# Shaping a minibinder against the thioesterase PaaI

A phenylalanine projects from a helix of the bacterial hydroxyphenylacetyl-CoA thioesterase PaaI, in a site bordered by strands and the protein's C-terminal tail. A 64-residue minibinder covers this site. Every structure and every effect on binding described here comes from computation, not experiment.

Target sequence: MYEADACSRALGIELVEVRPGYARLQMNIRPDFLNGHAICHGGLIFTLADSAFAFACNSYNVSTVAAGCTIEFLRPVQVDDRLTAEAVEQTMSGRTGIYDIRVTNRANETVAMFRGKSAQIKGTVIPV

Starting binder: KLEFYEILHRAYQIRDPEAFRKFLKENGDFSDEEIEKYVKIAEFFASHGVGIYSFPKFAKALNN

Backbone model:
Amino acid sequence: MYEADACSRALGIELVEVRPGYARLQMNIRPDFLNGHAICHGGLIFTLADSAFAFACNSYNVSTVAAGCTIEFLRPVQVDDRLTAEAVEQTMSGRTGIYDIRVTNRANETVAMFRGKSAQIKGTVIPV
Amino acid sequence: KLEFYEILHRAYQIRDPEAFRKFLKENGDFSDEEIEKYVKIAEFFASHGVGIYSFPKFAKALNN
Repeated sequence: MYEADACSRALGIELVEVRPGYARLQMNIRPDFLNGHAICHGGLIFTLADSAFAFACNSYNVSTVAAGCTIEFLRPVQVDDRLTAEAVEQTMSGRTGIYDIRVTNRANETVAMFRGKSAQIKGTVIPV
Repeated sequence: KLEFYEILHRAYQIRDPEAFRKFLKENGDFSDEEIEKYVKIAEFFASHGVGIYSFPKFAKALNN
């Protein structure tokens, strides 16, 4: 049975770039990612976007939790495509962050848009 | 000296704790204490997927 904690490693999600409030990740779409309609499972697209969100909001070493998110699936994703998720901080208001994650295919067409609301909490990711 | 987000990137790329320890020893002025803290990041990435809930769980484990 597939475990959520092994997800990024099992899916081959690559971290291409991370900067303060920004992350760019990539994932190749394998045949075992397809649903019964021969397109990529939406949950796997969500997982990629959620990973990008996580790296972007925790890039500051300030411990950060999710306060909510939405995802819009805009285009089906075919086998052998390569998805890029780009997370960009839109604003920080106090401890609350808003991040937009655009997921694109090889042709640079947007296949999903993800908006994450983050909440910074007490502490750091790594003790300083 | 590497910034925290750069350490995250390299820890995720390498993911193997021993290889990451070697990388840190070869590539900087990190103290042994700093190296062992950063190696825990690679250990985390080696055993866990990464989503928004991953980092708070990891931070809680490290900060007691």

Each round makes replacements in the working design, the best binder so far, and is compared with it. Target residues are labelled as such; all others belong to the binder.

## Round 1

What do Y5I, H9Y, I41K and P56R do together?

Result: Computed binding goes down sharply, and no reliable pose emerges. In the working design, Y5 and H9 lie against the target strand around V18, I41 meets target I126, and P56 meets target V65. Placing charges beside those last two nonpolar residues may be costly.

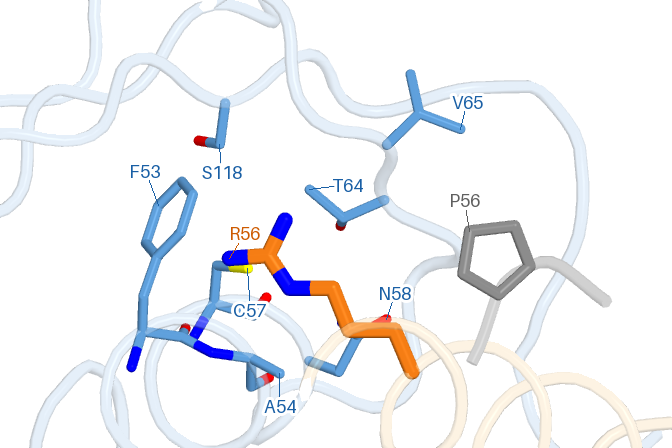
P56R overlaid on the earlier pose near target T64 and V65, with the old side chain gray, the new one orange and target residues blue. The close-ups each come from a single predicted structure, whose polar contacts are dashed; the description keeps to bonds found in a majority of the models.

## Round 2

How does the binder respond to Y12H and F58I?

Result: The pair is predicted to be damaging, leaving the pose uncertain. Y12 normally hydrogen-bonds to the backbone of target I13 and touches target E14, L15 and F55, while F58 covers target V125 and I126. Histidine may be too short to do tyrosine's job.

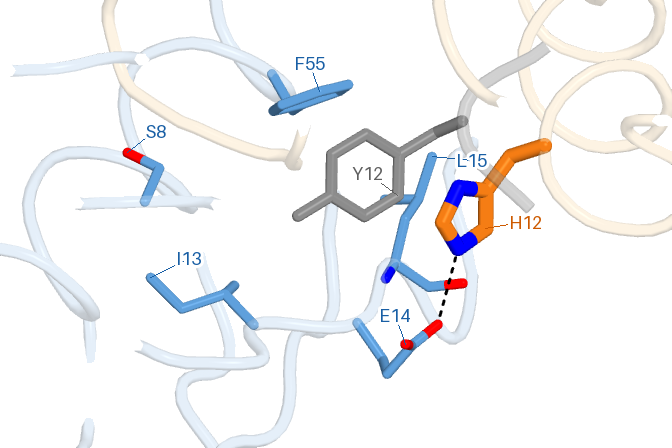
Y12H beside target I13, E14, L15 and F55.

## Round 3

What follows from Y5R, I41V, G51I and F55W?

Result: Computed binding goes down, with no dependable placement. Y5 and I41 supply nonpolar contacts that arginine and the shorter valine may not match. Loop residue G51 skirts target D50, S51 and A54, and binder F55 rests on the same helix, so extra bulk could crowd it.

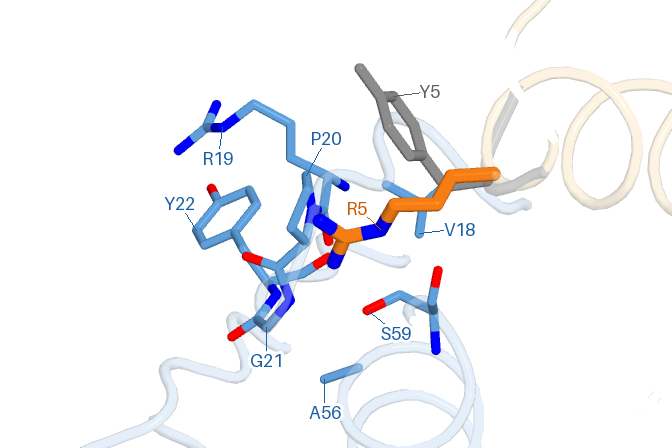
Y5R overlaid on the earlier pose near target V18, R19 and P20.

## Round 4

What is the effect of F4S, K37F, F55Y and P56M?

Result: The set is predicted to be severely damaging, and the pose is unresolved. F4, K37 and F55 all reach the target's tail in the working design. Serine gives up a ring there, and phenylalanine cannot donate lysine's hydrogen bond to the backbone of target P127.

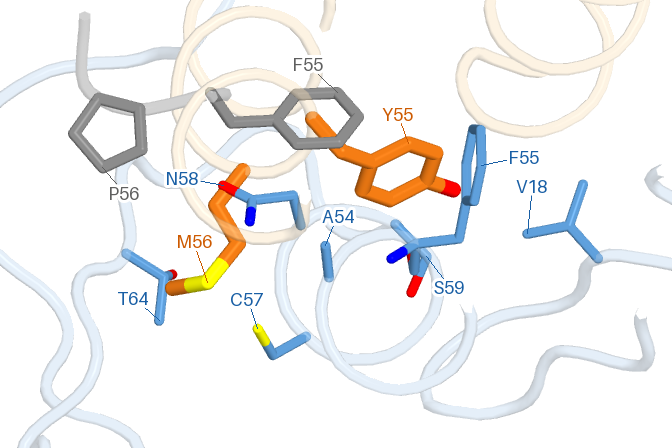
F55Y and P56M overlaid on the earlier pose near target A54, F55 and N58.

## Round 5

How do F45S, I52F, Y53W and F58N fare?

Result: Computed binding falls steeply, without a trustworthy pose. F45 ordinarily meets target F55, and F58 the tail, so polar replacements probably strip away useful nonpolar surface. I52 nestles among target F53, A54, V65 and A66, where a ring may fit poorly. Y53 only grazes target A66.

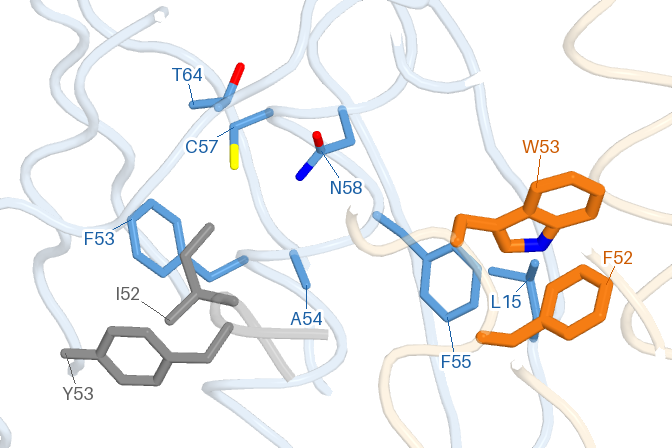
I52F and Y53W overlaid on the earlier pose near target F53, A54 and F55.

## Round 6

What happens with F4L and G51L?

Result: These are predicted to be highly damaging, and no clear pose is found. Leucine may not span target S59, N61, V125 and I126 as F4 does. As in round 3, the loop also loses a glycine that may allow a close approach to the target helix.

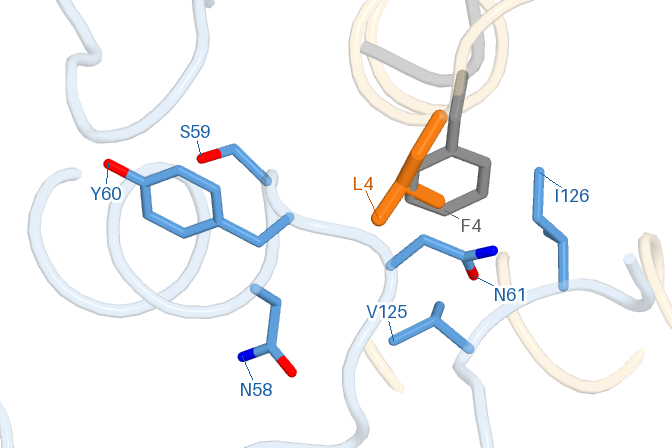
F4L near target S59, N61, V125 and I126.

## Round 7

What do Y53R and P56L bring?

Result: Computed binding goes down, and the placement is doubtful. Both positions sit in the fourth helix, facing the target strand bearing V65 and A66. The long new side chains may lack room, though no reliable structure shows this.

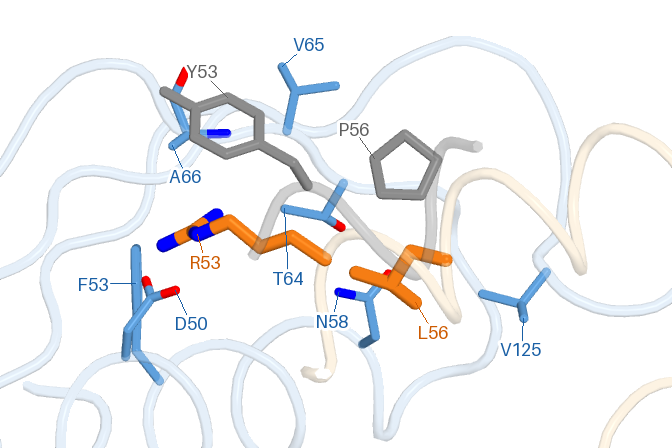
P56L and Y53R overlaid on the earlier pose near target T64, V65 and A66.

## Round 8

What comes of L8F, F55V, A59F and L62D?

Result: A large drop in binding is predicted, with no settled pose. Valine shortens the reach of binder F55 toward target A54, F55 and N58, while rings at 8 and 59 add bulk. Aspartate brings charge where L62 touches target P127. Any of these could contribute.

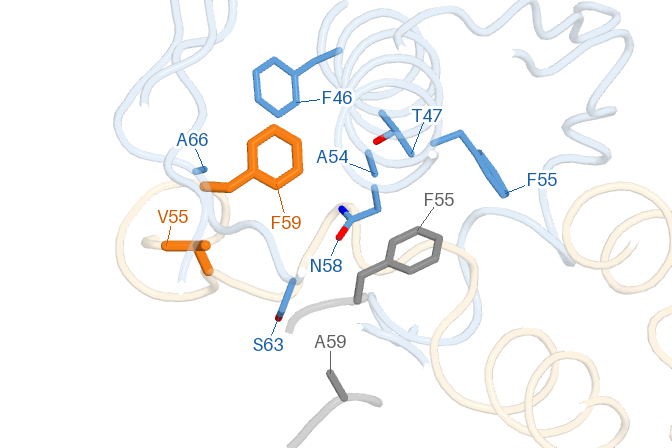
F55V and A59F overlaid on the earlier pose near target A54, F55, N58 and S63.

## Round 9

How do F4G, H9V and A59V affect the design?

Result: The trio is predicted to be damaging, and the pose remains unclear. Glycine removes the ring that meets target V125 and I126. Valine cannot make H9's hydrogen bonds to the backbone of target L15 and V16, and both glycine and valine are weaker helix formers than alanine.

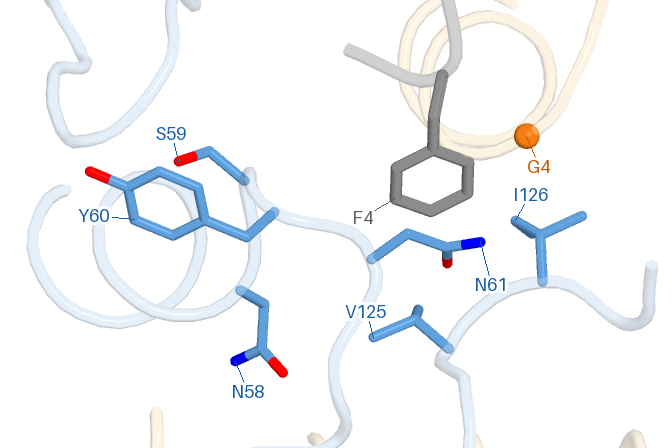
F4G near target S59, N61, V125 and I126.

## Round 10

What changes with K37R, F55M, K57L and F58A?

Result: Computed binding goes down, again without a credible pose. Leucine cannot keep K57's salt bridge to target D5, and alanine offers little of F58's cover for the tail. Arginine and methionine are milder changes, but their effects cannot be separated out.

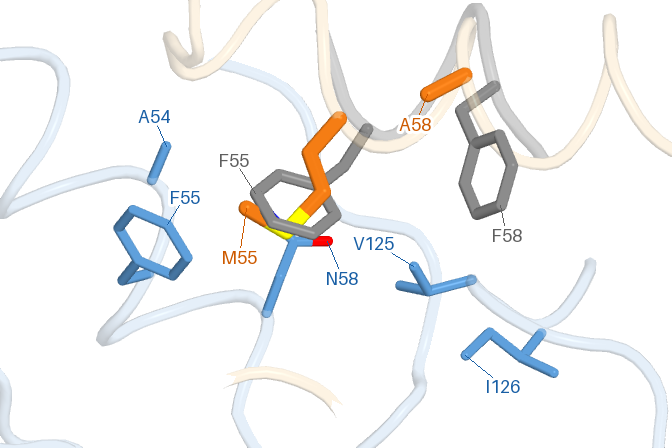
F55M and F58A near target A54, F55, N58, V125 and I126.

## Round 11

What do H9L and S47K do?

Result: Computed binding goes up, and both enter the working design. In the first helix, L9 gives up histidine's hydrogen bonds but lies against target L15, E17 and V18, while Q13 now bonds to the backbone of target L15. This stretch of strand may suit a nonpolar partner with a polar neighbor.

K47 only brushes target A4, D5 and A6, and H48 loses contact with target D5. The contacts point toward leucine, but it is not tested alone.

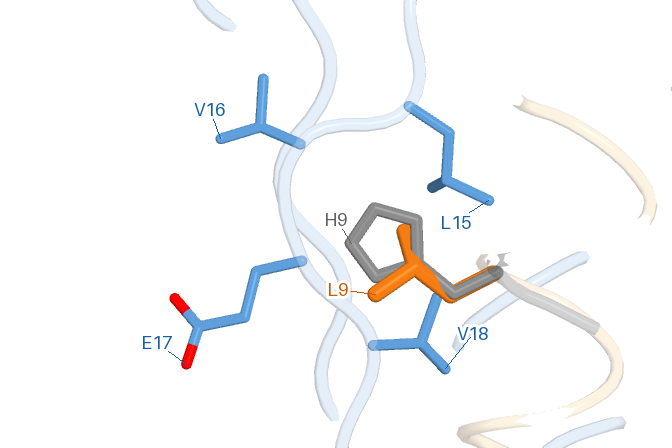
H9L against target L15, V16, E17 and V18.

## Round 12

How does the design take P17A, V50A and F58L?

Result: The set is predicted to be strongly advantageous and is carried forward. A17 has no lasting target contact. A50 keeps valine's backbone hydrogen bonds to target S8 and S51 and its contact with target F55. L58 retains target V125 but releases target I126.

K37 now lies against target I126, and N63 bonds to the backbone of target V125, while binder F55 and P56 lose target V125 and V65, respectively. Smaller side chains may let the tail settle differently, though the contacts hardly explain so large a gain.

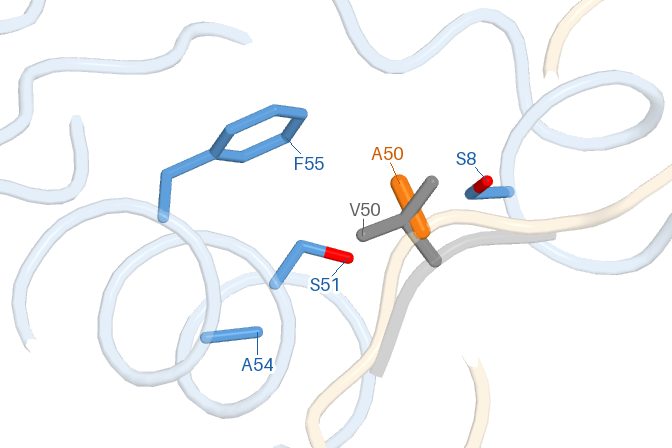
V50A beside target S8, S51, A54 and F55.

## Round 13

What is the outcome of E3K, K37Q and Y53I?

Result: Computed binding goes down. Q37 still touches target P127 but loses lysine's hydrogen bond to it and the contact with target I126, suggesting that lysine's reach matters. Position 3 stays off the interface. The pose shifts, bringing I53 onto target F55 and pulling L9 from target V18 and Y12 from target F55.

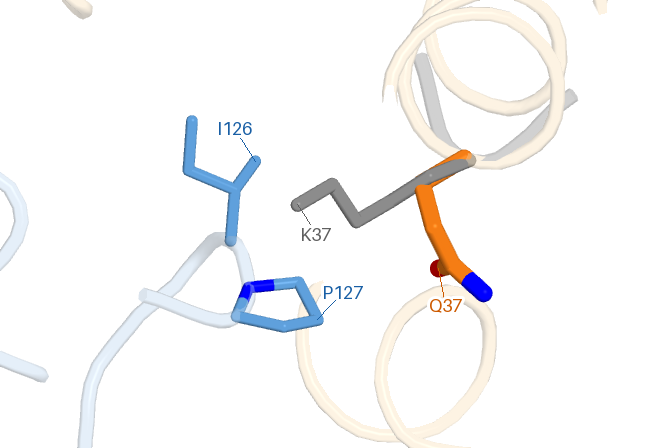
K37Q near target I126 and P127.

## Round 14

What do E36K and A59G contribute?

Result: Together they are predicted to be damaging. Position 36 has no steady target contact either way. G59 barely reaches target V125, and N63 loses its hydrogen bond to that residue. Alanine's methyl group probably supports both the contact and the fourth helix, though E36K may share the blame.

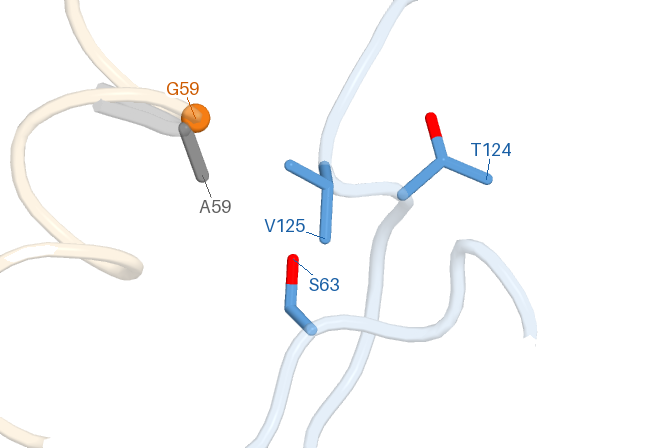
A59G near target S63, T124 and V125.

## Round 15

What follows from A46E, I52Q and F55A?

Result: Computed binding goes down a long way, and the pose moves. Q52 abandons the patch formed by target F53, A54, V65 and A66, along with the hydrogen bond to target D50. A55 touches target V125 instead of the target helix, and E46 loses the backbone hydrogen bond to target R9. Removing two central nonpolar side chains plausibly unseats the binder.

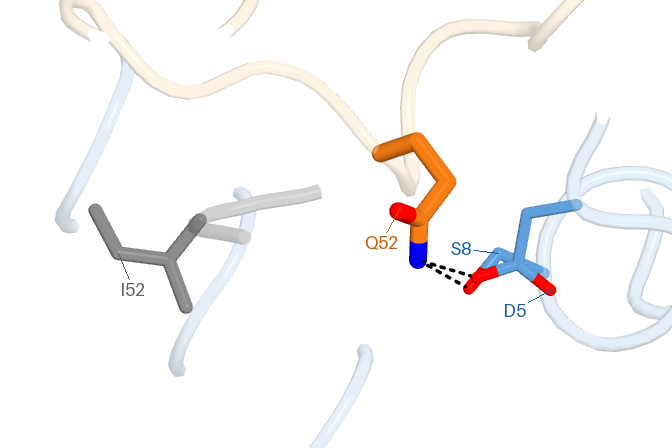
I52Q near target D5 and S8, with the old binder overlaid on the new pose.

## Round 16

How do F30Y, S54D, P56A and N64Q fare?

Result: They are predicted to be advantageous, and all join the working design. None of the new residues makes a steady target contact. Y5 gains target S59, but A50 loses its hydrogen bond to target S51, I52 lies less closely against target D50, and R15 approaches the like-charged target R9.

These contacts do not explain the gain. Aspartate near the start of the fourth helix and alanine within it might stabilize the binder itself.

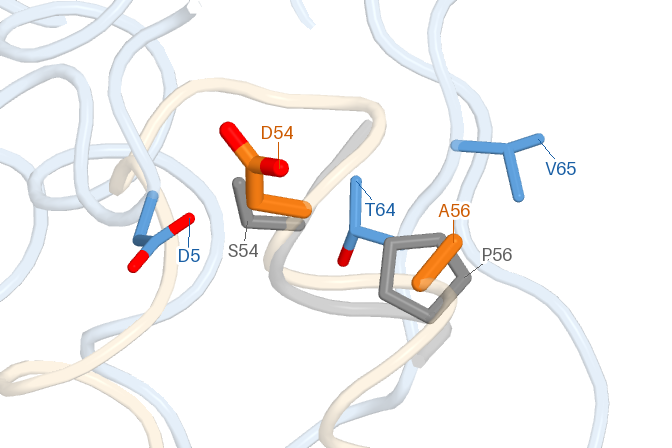
P56A and S54D near target D5, T64 and V65.

## Round 17

What happens with K47R and A59S?

Result: The pair is predicted to be tolerated, with binding about level, and the working design stays as it is. R47 loses lysine's faint contacts with target D5 and A6. S59 trades alanine's contact with target V125 for light touches on target S63, T124 and V125, suggesting that another small side chain can serve here.

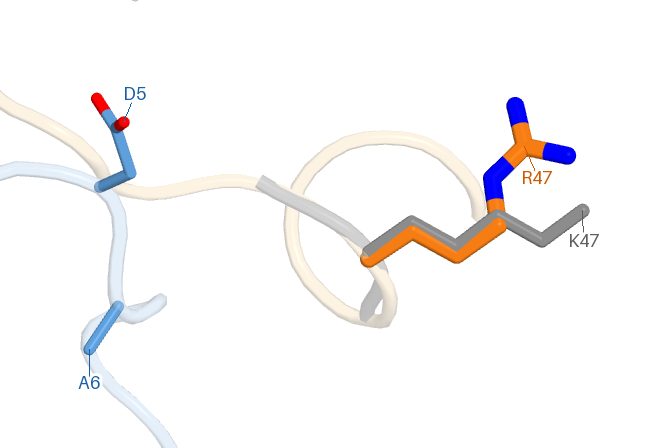
K47R near target D5 and A6.

## Round 18

What do R15A, F45Y and I52N do together?

Result: Computed binding drops sharply. Y45 still meets target F55, but A15 loses the contact and backbone hydrogen bond with target R9, so removing the like charge does not rescue this set. N52 leaves isoleucine's nonpolar patch and loses the bond to target D50. As in round 15, a polar amide seems ill suited there.

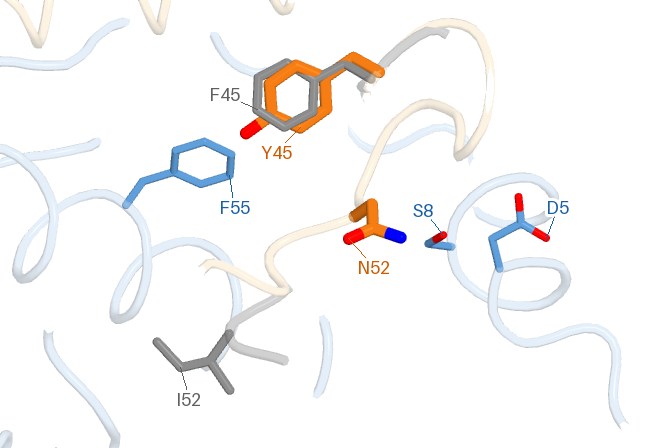
I52N and F45Y near target D5, S8 and F55, with the old binder overlaid on the new pose.

## Round 19

What is the effect of L9N, I52F, D54S and F55M?

Result: The combination is predicted to be very damaging, and the pose shifts. N9 bonds to the backbone of target V18 but loses target L15. M55 keeps phenylalanine's partners and adds target V125, while S54 merely grazes target F55. F52 leaves its patch for target T47, S8 and S51, suggesting that position 52 needs the right shape as well as nonpolar character.

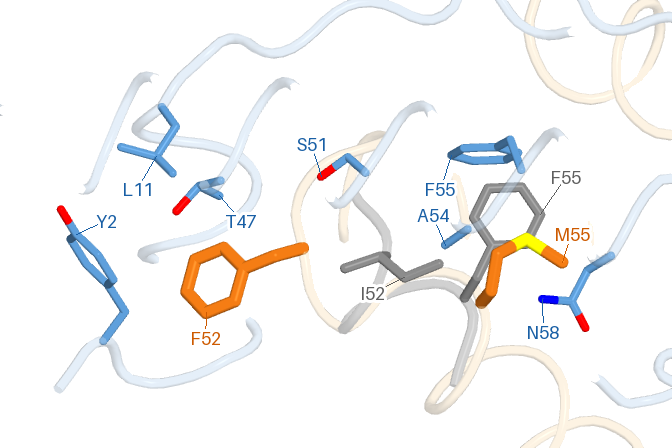
I52F and F55M near target T47, S51, A54 and F55, with the old binder overlaid on the new pose.

## The final design

The best design comes from round 16 and carries H9L, P17A, F30Y, S47K, V50A, S54D, P56A, F58L and N64Q. Its predicted binding is far better than the starting binder's, and its interface is modelled with confidence.

Final sequence: KLEFYEILLRAYQIRDAEAFRKFLKENGDYSDEEIEKYVKIAEFFAKHGAGIYDFAKLAKALNQ

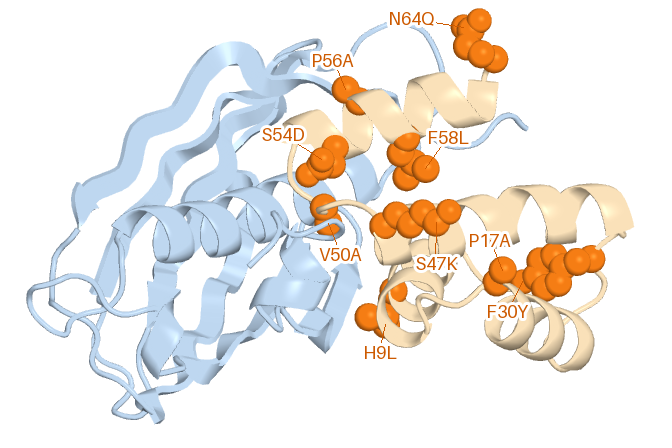
The final complex, with the target pale blue, the binder pale orange and side chains that differ from the start as orange spheres.

## What the predictions favor

Every round combines replacements, so preferences at single positions are inferences. The predictions favor a nonpolar collar around target F55, formed by binder L8, Y12, F45, A50 and F55. Beside it, isoleucine at 52 fits the patch of target F53, A54, V65 and A66, with its backbone bonded to target D50.

Along the target strand, they favor Y5 and L9 for side-chain contact, with Y12 and Q13 hydrogen-bonding to the target backbone. The target's tail suits nonpolar cover from F4, Y38, I41, L58 and L62, a small alanine or serine at 59, and hydrogen bonds from K37 and N63.

The changes to avoid, judging by the sets predicted to weaken binding, are polar or aromatic residues at 52, bulk at 51, 56 or 59, glycine at 59, and loss of K37 or of the phenylalanines at binder positions 4 and 55.